The target is a bacterial helix-turn-helix domain.

Target sequence: MLPRYQVNSASSSPVQPWLFQVQPYSEESFGHFLGRFRRANHLSSAHLSAMLKQRPYVVSYWETPSRRRQPDASALQHLSQLTGVTVECLKSMRSPPGTKLHLLTRLCSCCYSESPHHRWSWQVAERSHCEIHQHRLLEVCPDCRSTLQLPSYWQTGTCDSPTGRLGQRCHLPFQEMSVAQKPQKS

Starting binder sequence: SLSQAELWLLLPLDALEAFVAESDDKEAKQKNIAKFERMFSNVSKQSPLSEEVISEIRARVAELKRIAAQ

In silico complex, binder last:
């Protein structure tokens, strides 16, 4: 989605914290945090890209857990100034460089019940099980069988698939998906 | 076209208007309008703004203050 305003990209960006700030959760994934920040400020991903002097789709790539494209040092500094979150904290929301990432969004329903956010570690391909609860991470809604939405879209804490059961939008809460999770078999 | 400074003011002003329209909390509305005014002042010190944008922002803030006082 393109910015509503036409902007002269050659002009300097001010140093100013943004109007509405959100606090990151422990272990929160970068995409989930950016989605929460944008919703608190009524920003599209394209608007945030424009503020960071990026091409319109760049923030949406950062919000996609399976993509390798990550903000550089300059973009992290600008984002730190906007969000009031330190560069070090922003870096900690991503897996280490070179980590193989899982394509589909994953979820531990038990973790989500304890703290309502996506965790970056769920997207590490080799970590198919929750390190805390030992359940296999969910990749599919147990009710409507849709793949899970990207973490930046997790506005209501529900599946929210438009093609849910009986062709109606799925409203199954992430916390209630734990009935479908099975313990790791040894 | 808008400078970066003007974008950094007009987008949060859009967000503030949405917040004021949706909130029932008079004190929170007034507090966030004041926070925006501090942003406006700080950004103005860093970069020139066009007179058209300044006039627009002032008018929109005045209306928000009127709404929030109700």
């Amino acid at each position: 989605m393109l910015p509503r305003y036409q902007v002269n990209s050659a002009s300097s960006s001010p140093v100013q914290p943004w109007l509405f700030q959100v606090q990151p959760y422990s272990e929160e994934s970068f995409g989930h945090f950016l989605g929460r920040f944008r919703r608190a400020n009524h920003l599209s991903s394209a608007h945030l890209s424009a503020m960071l002097k990026q091409r319109p789709y760049v923030v949406s790539y950062w919000e996609t857990p399976s993509r390798r494209r990550q903000p550089d040092a300059s973009a992290l500094q600008h984002l730190s100034q906007l969000t009031g979150v330190t560069v070090e904290c922003l870096k900690s929301m991503r897996s280490p460089p070179g980590t193989k990432l899982h394509l589909l969004t994953r979820l531990c329903s038990c973790c989500y019940s304890e703290s309502p956010h996506h965790r970056w570690s769920w997207q590490v391909a080799e970590r198919s099980h929750c390190e805390i609860h030992q359940h296999r991470l969910l990749e599919v809604c147990p009710d409507c069988r849709s793949t899970l939405q990207l973490p930046s879209y997790w506005q209501t804490g529900t599946c929210d698939s438009p093609t849910g059961r009986l062709g109606q939008r799925c409203h199954l809460p992430f916390q209630e998906m734990s009935v479908a999770q099975k313990p790791q078999k040894s | 076209s808008l400078s970066q400074a003007e974008l950094w003011l007009l987008l949060p002003l859009d967000a503030l208007e949405a917040f004021v329209a949706e909130s029932d909390d008079k004190e929170a509305k007034q507090k966030n309008i004041a926070k925006f005014e501090r942003m406006f002042s700080n950004v103005s010190k860093q970069s020139p703004l066009s007179e058209e944008v300044i006039s627009e922002i002032r008018a929109r803030v005045a209306e928000l203050k009127r709404i929030a006082a109700q």

All structures and outcomes here are computed predictions, not laboratory measurements.

The starting binder is the reference until a mutant improves on it. The first mutant, N42Q, changes a helix 2 asparagine that hydrogen bonds to target Q16 and the backbone of target V15. It is expected to be a weaker binder. The glutamine makes neither bond and only grazes Q16, which also loses its contact with binder V43. The extra methylene probably carries the amide past its partners.

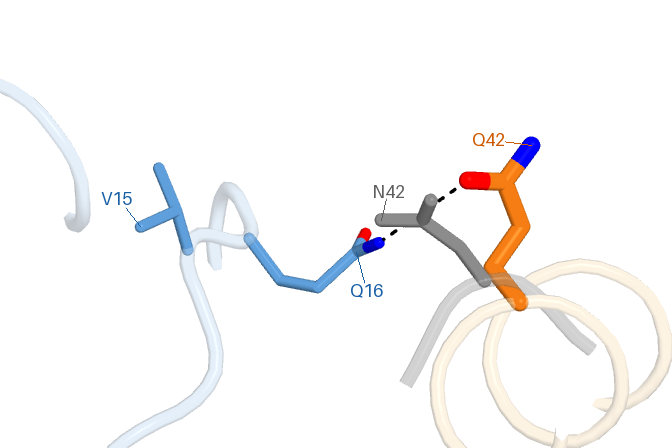
N42Q beside target V15 and Q16, with the old side chain in gray, the new one in orange and target residues in blue. In every panel, a dashed line is a polar contact in that particular model; a bond that most other predictions lack is treated as absent in the text.

L7H replaces a helix 1 leucine that rests against target Y5, A50 and M51. The replacement is predicted to be very damaging. Histidine finds no lasting partner, the binder shifts on the target, and binder Q4 loses its contacts with target S11, S12 and K53. A polar ring seems a poor match for this largely nonpolar patch.

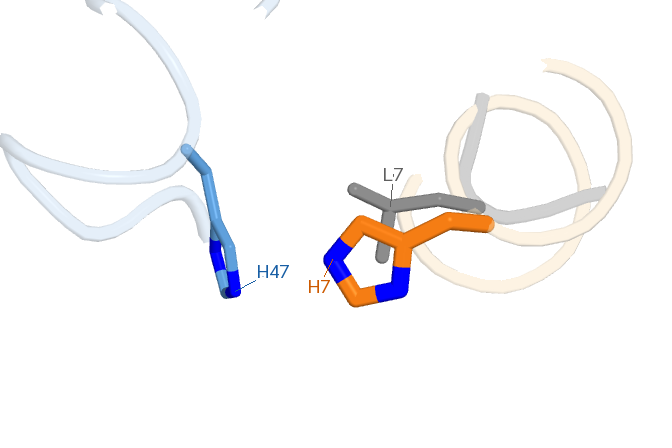
L7H near target H47, with the old binder laid onto the new pose.

In helix 2, binder M39 lies against target Q16 and L19. The mutant M39R is expected to be a much weaker binder. Arginine instead touches target W18 and hydrogen bonds to the backbone of P17, while binder Q4 and L7 lose contacts elsewhere. The new bond apparently cannot make up for putting a charge where methionine covered a leucine.

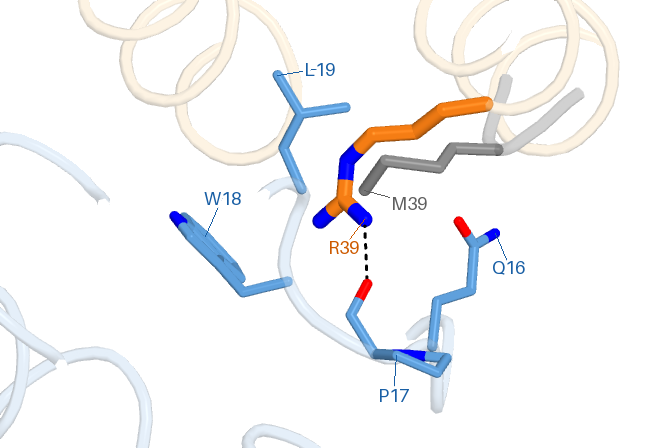
M39R with target Q16, P17, W18 and L19.

A15H puts a ring in place of a helix 1 methyl group that sits among target F20, N41 and H42. The change is predicted to be severely damaging. This mutant cannot be placed reliably on the target, so there are no new contacts to interpret. The close surroundings of the alanine suggest that histidine lacks room.

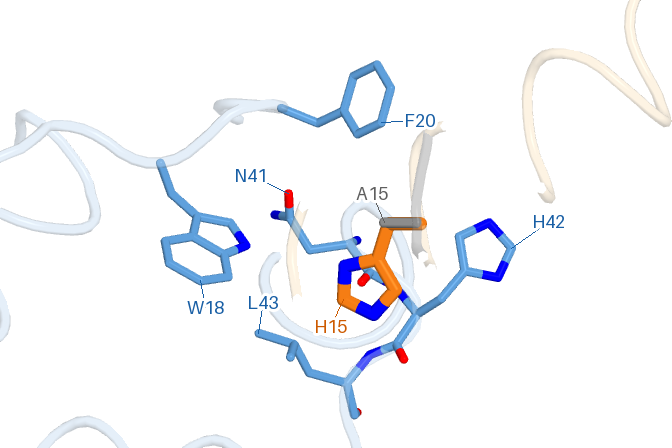
A15H laid onto the earlier design's pose, with target W18, F20, N41, H42 and L43.

Binder W8, in helix 1, spreads across target S13, P14, Q16, W18, M51 and L82. With W8I, the design is expected to be a weaker binder. Isoleucine keeps P14, Q16, W18 and M51 but misses S13 and L82. Binder A5 now meets target P14, but the hydrogen bonds from binder Q4 to target S13 and from binder N42 to target V15 disappear, and binder R60 comes near the like charge of target R4. A short side chain branched next to the backbone may fit this site awkwardly.

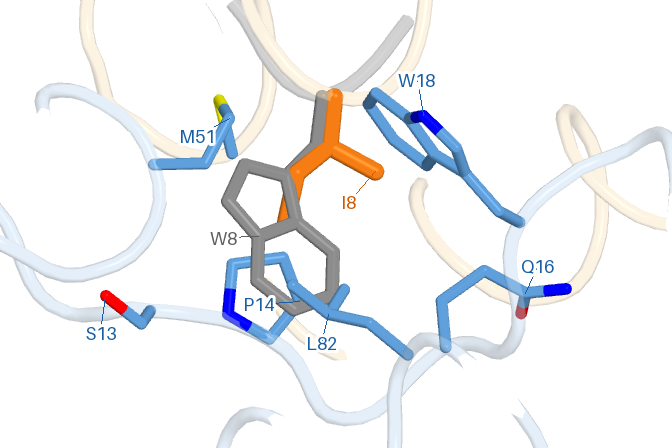
W8I among target S13, P14, Q16, W18, M51 and L82.

W8M replaces the same tryptophan, with its broad footprint around target W18 and M51. This mutant is expected to be a stronger binder and becomes the reference. Methionine touches the same target residues as isoleucine did, and binder A5 again meets target P14. Binder L7 loses target A50, but binder N42 keeps its bond to target V15. Since both replacements are smaller than tryptophan, shrinking alone cannot explain the gain. More likely, a flexible, unbranched chain adapts to the site better than either a rigid ring or a branched chain.

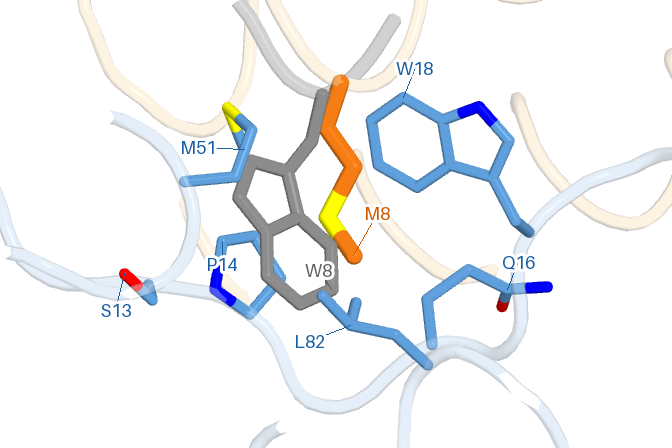
W8M among target S13, P14, Q16, W18, M51 and L82.

With W8M carried forward, F36M alters a helix 2 phenylalanine that only brushes target L19. The replacement is predicted to be highly damaging. Methionine brushes L19 too, so direct contact does not explain the result. Binder Q4, M8 and N42 all lose interactions, which suggests that the ring helps hold the binder's helices in position.

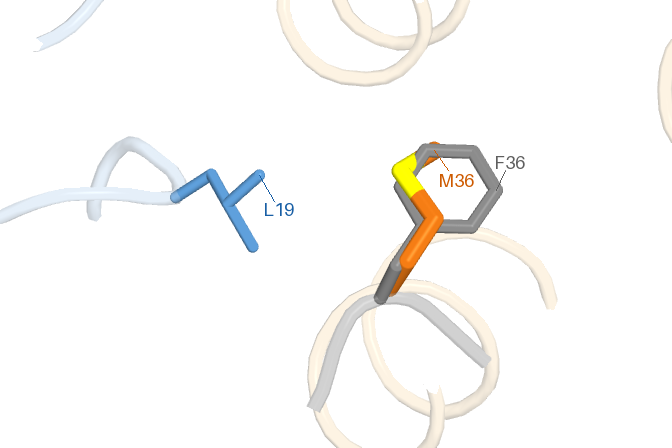
F36M beside target L19.

Q4W changes a helix 1 glutamine that, in this reference, touches target V7 and M51 and hydrogen bonds to the backbone of A50. A much weaker binder is expected. The tryptophan reaches widely, meeting target V7, S9, S11, S12, S13, A50, M51 and K53 and hydrogen bonding with S11. However, the bond to A50 is gone, as is the one from binder N42 to target V15. Covering a serine-rich loop with a bulky ring may cost more than the added contact returns.

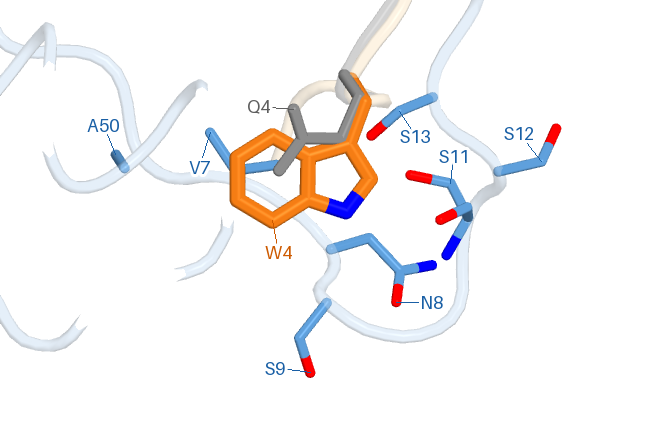
Q4W with target V7, N8, S9, S11, S12, S13 and A50.

Binder R60, in helix 3, has no consistent contact with the target. Its replacement in R60M is predicted to be very damaging, and no dependable arrangement of the complex emerges. Interface contacts offer no explanation. The arginine might support the binder's own fold, though that remains a guess.

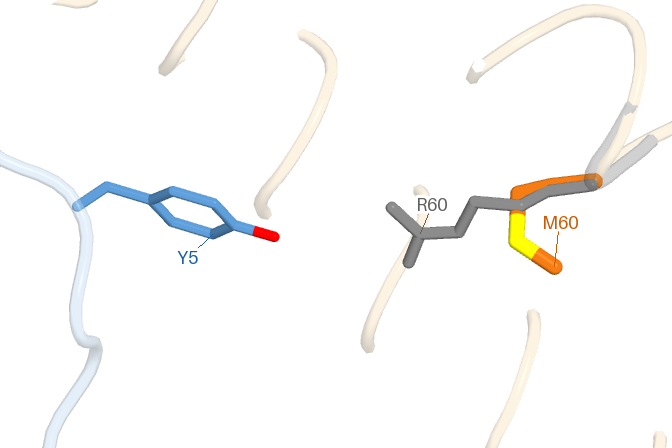
R60M laid onto the earlier design's pose, with target Y5.

F19L replaces the helix 1 phenylalanine that leans on target F20. The mutant is expected to be a weaker binder. Leucine still reaches F20, but binder L16 parts from target L19, and binder N42 loses its bond to target V15 while settling against Q16. The broad aromatic ring probably seats this part of the helix better than leucine can.

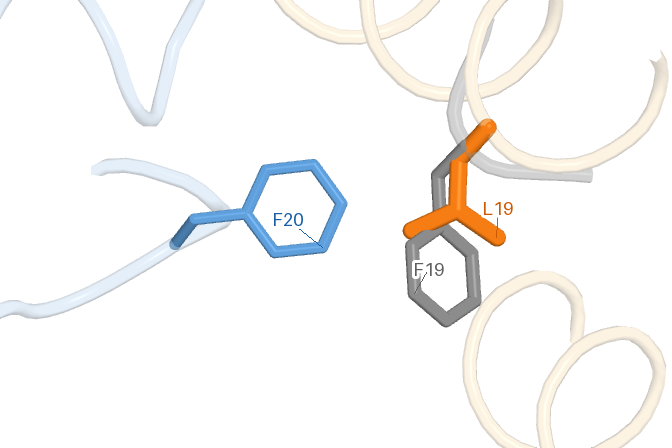
F19L beside target F20.

M39Q returns to the binder methionine that covers target Q16 and L19. This replacement is predicted to be damaging. Glutamine keeps Q16 and hydrogen bonds to the backbone of target P17, but gives up L19, and binder Q4, M8 and N42 lose contacts as well. Arginine also gained P17 at the expense of L19, so nonpolar contact with that leucine appears to be worth more than the hydrogen bond.

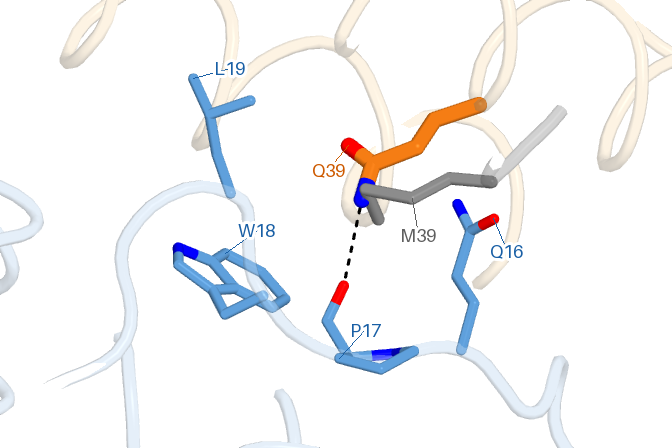
M39Q with target Q16, P17, W18 and L19.

Farther along helix 2, binder Q46 touches target P14 and hydrogen bonds to the backbone of V15. Q46Y is expected to be a far weaker binder. Tyrosine merely skims P14 and makes no such bond. Binder A5 and M8 also lose target P14, and M8 loses target Q16. The glutamine amide likely pins this target loop in a way that a stiff ring cannot.

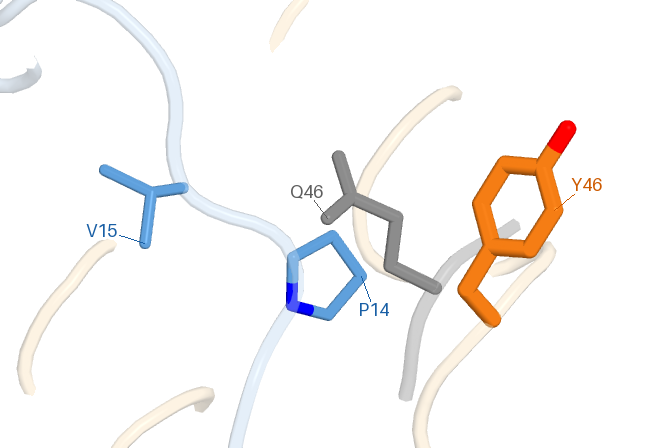
Q46Y beside target P14 and V15.

A18I enlarges a helix 1 alanine that touches target H42. The replacement is predicted to be advantageous, and the reference becomes W8M/A18I. Isoleucine has the same partner, and no contacts change elsewhere, so the cause is not evident from the contacts alone. It may simply cover more of the histidine ring.

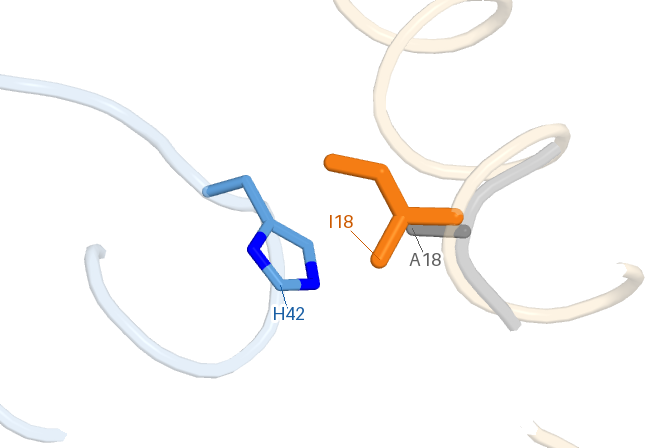
A18I beside target H42.

Binder P12 sits within helix 1, against target W18 and L19. The P12N mutant is expected to be a stronger binder, making W8M/P12N/A18I the reference. Asparagine keeps both contacts and adds hydrogen bonds to W18 and the backbone of L19. Binder S1 gains target V7, while binder L11 and A15 lose target L43 and H42, respectively. The amide plausibly helps by satisfying polar groups within an otherwise greasy patch, and removing a proline may also steady the helix.

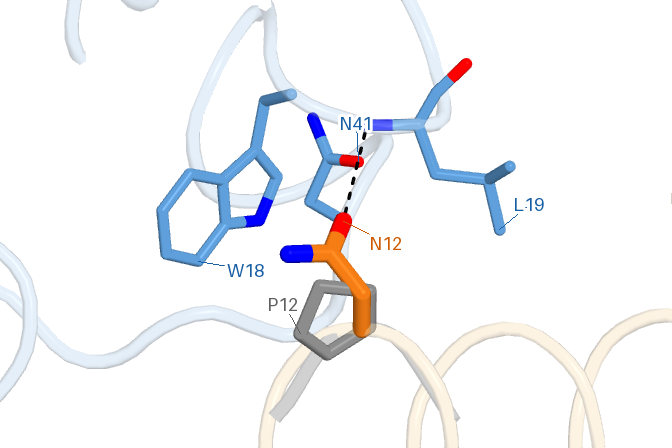
P12N with target W18, L19 and N41.

A15L enlarges the binder alanine that now touches target F20 and N41. It is predicted to be strongly damaging. Leucine keeps both partners and adds target H42, but binder Q4 loses target A50 and K53, and binder L7 loses target M51. The added bulk probably levers the start of helix 1 out of place. Together with A15H, this points to a tight size limit.

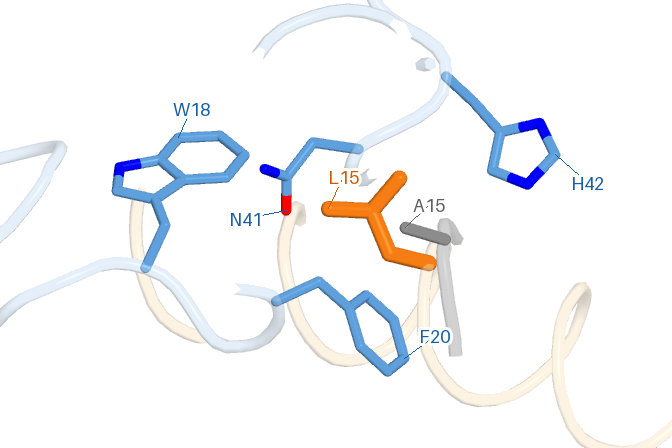
A15L with target W18, F20, N41 and H42.

In the current reference, binder Q4 touches target V7, S12 and K53, hydrogen bonds to the backbone of A50, and bonds through its own backbone to S11. Q4D is predicted to be tolerated, with no clear change, so the reference stays. Aspartate forms a salt bridge with target K53 and hydrogen bonds with S11 and S13. It gives up the A50 bond, while binder S1 loses target Q6 and V7 and binder L11 loses target M51. The gains and losses seem to cancel.

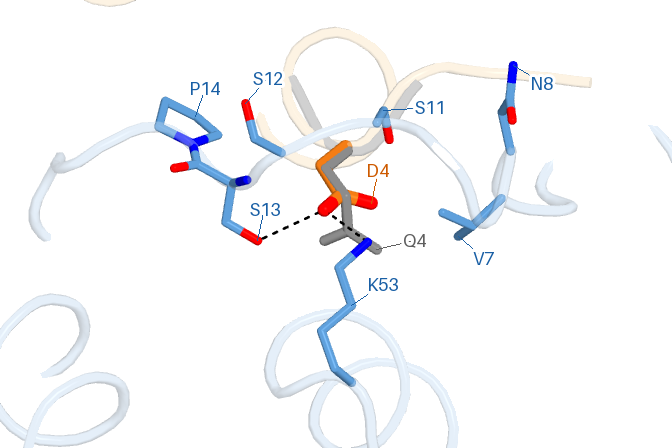
Q4D with target V7, N8, S11, S12, S13, P14 and K53.

S3V changes a serine in the binder's opening loop that lightly touches target V7 and S11. The mutant is expected to bind about as well as the reference and is not carried forward. Valine rests against S11, a contact that presumably adds little at the edge of the interface.

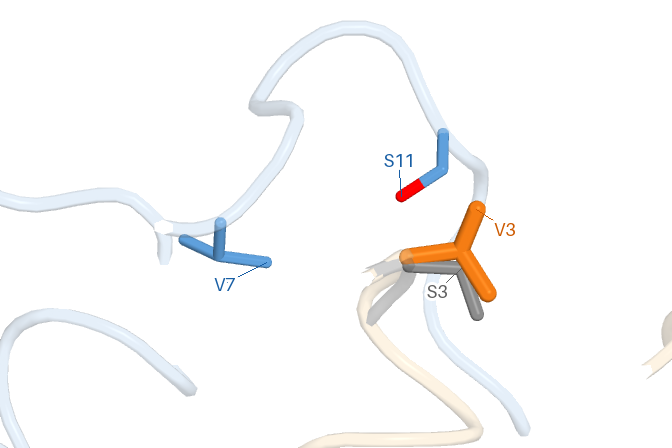
S3V beside target V7 and S11.

The best design overall is W8M/P12N/A18I. It is expected to be a much stronger binder than the starting design, and its interface is predicted with confidence.

Final binder sequence: SLSQAELMLLLNLDALEIFVAESDDKEAKQKNIAKFERMFSNVSKQSPLSEEVISEIRARVAELKRIAAQ

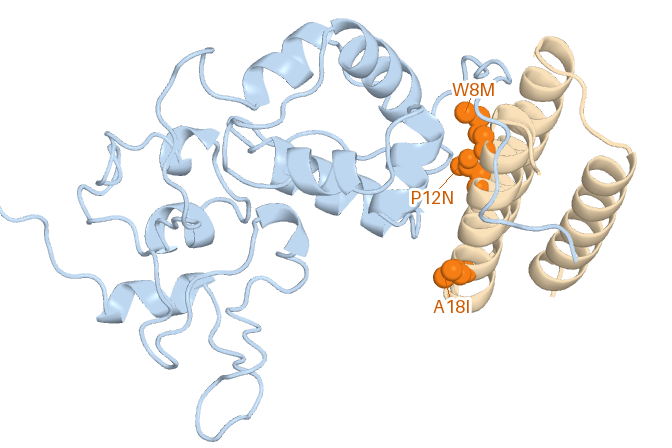
The whole final complex, with the target in pale blue, the binder in pale orange and the side chains of W8M/P12N/A18I as orange spheres.

Against this target, the predictions favor a helix 1 with a closely fitted, mostly nonpolar face. Binder L7, L11 and a flexible methionine at position 8 gather around target M51, with the latter two also covering W18. Asparagine at binder position 12 supplies hydrogen bonds to target W18 and L19. Position 15 does best as a small alanine, whereas position 18 benefits from isoleucine against target H42, and position 19 prefers an aromatic ring against target F20. Position 4 suits a polar side chain, either glutamine or aspartate, and position 3 accepts serine or valine.

On helix 2, the predictions favor methionine at position 39 against target L19, with the amides of binder N42 and Q46 holding the backbone of target V15. They also favor keeping binder F36 and R60, despite their scant direct contact. They argue against histidine at position 7, isoleucine at 8, bulk at 15, polar side chains at 39, a longer amide at 42 and large rings at 4 or 46, even where such a replacement brings new contacts.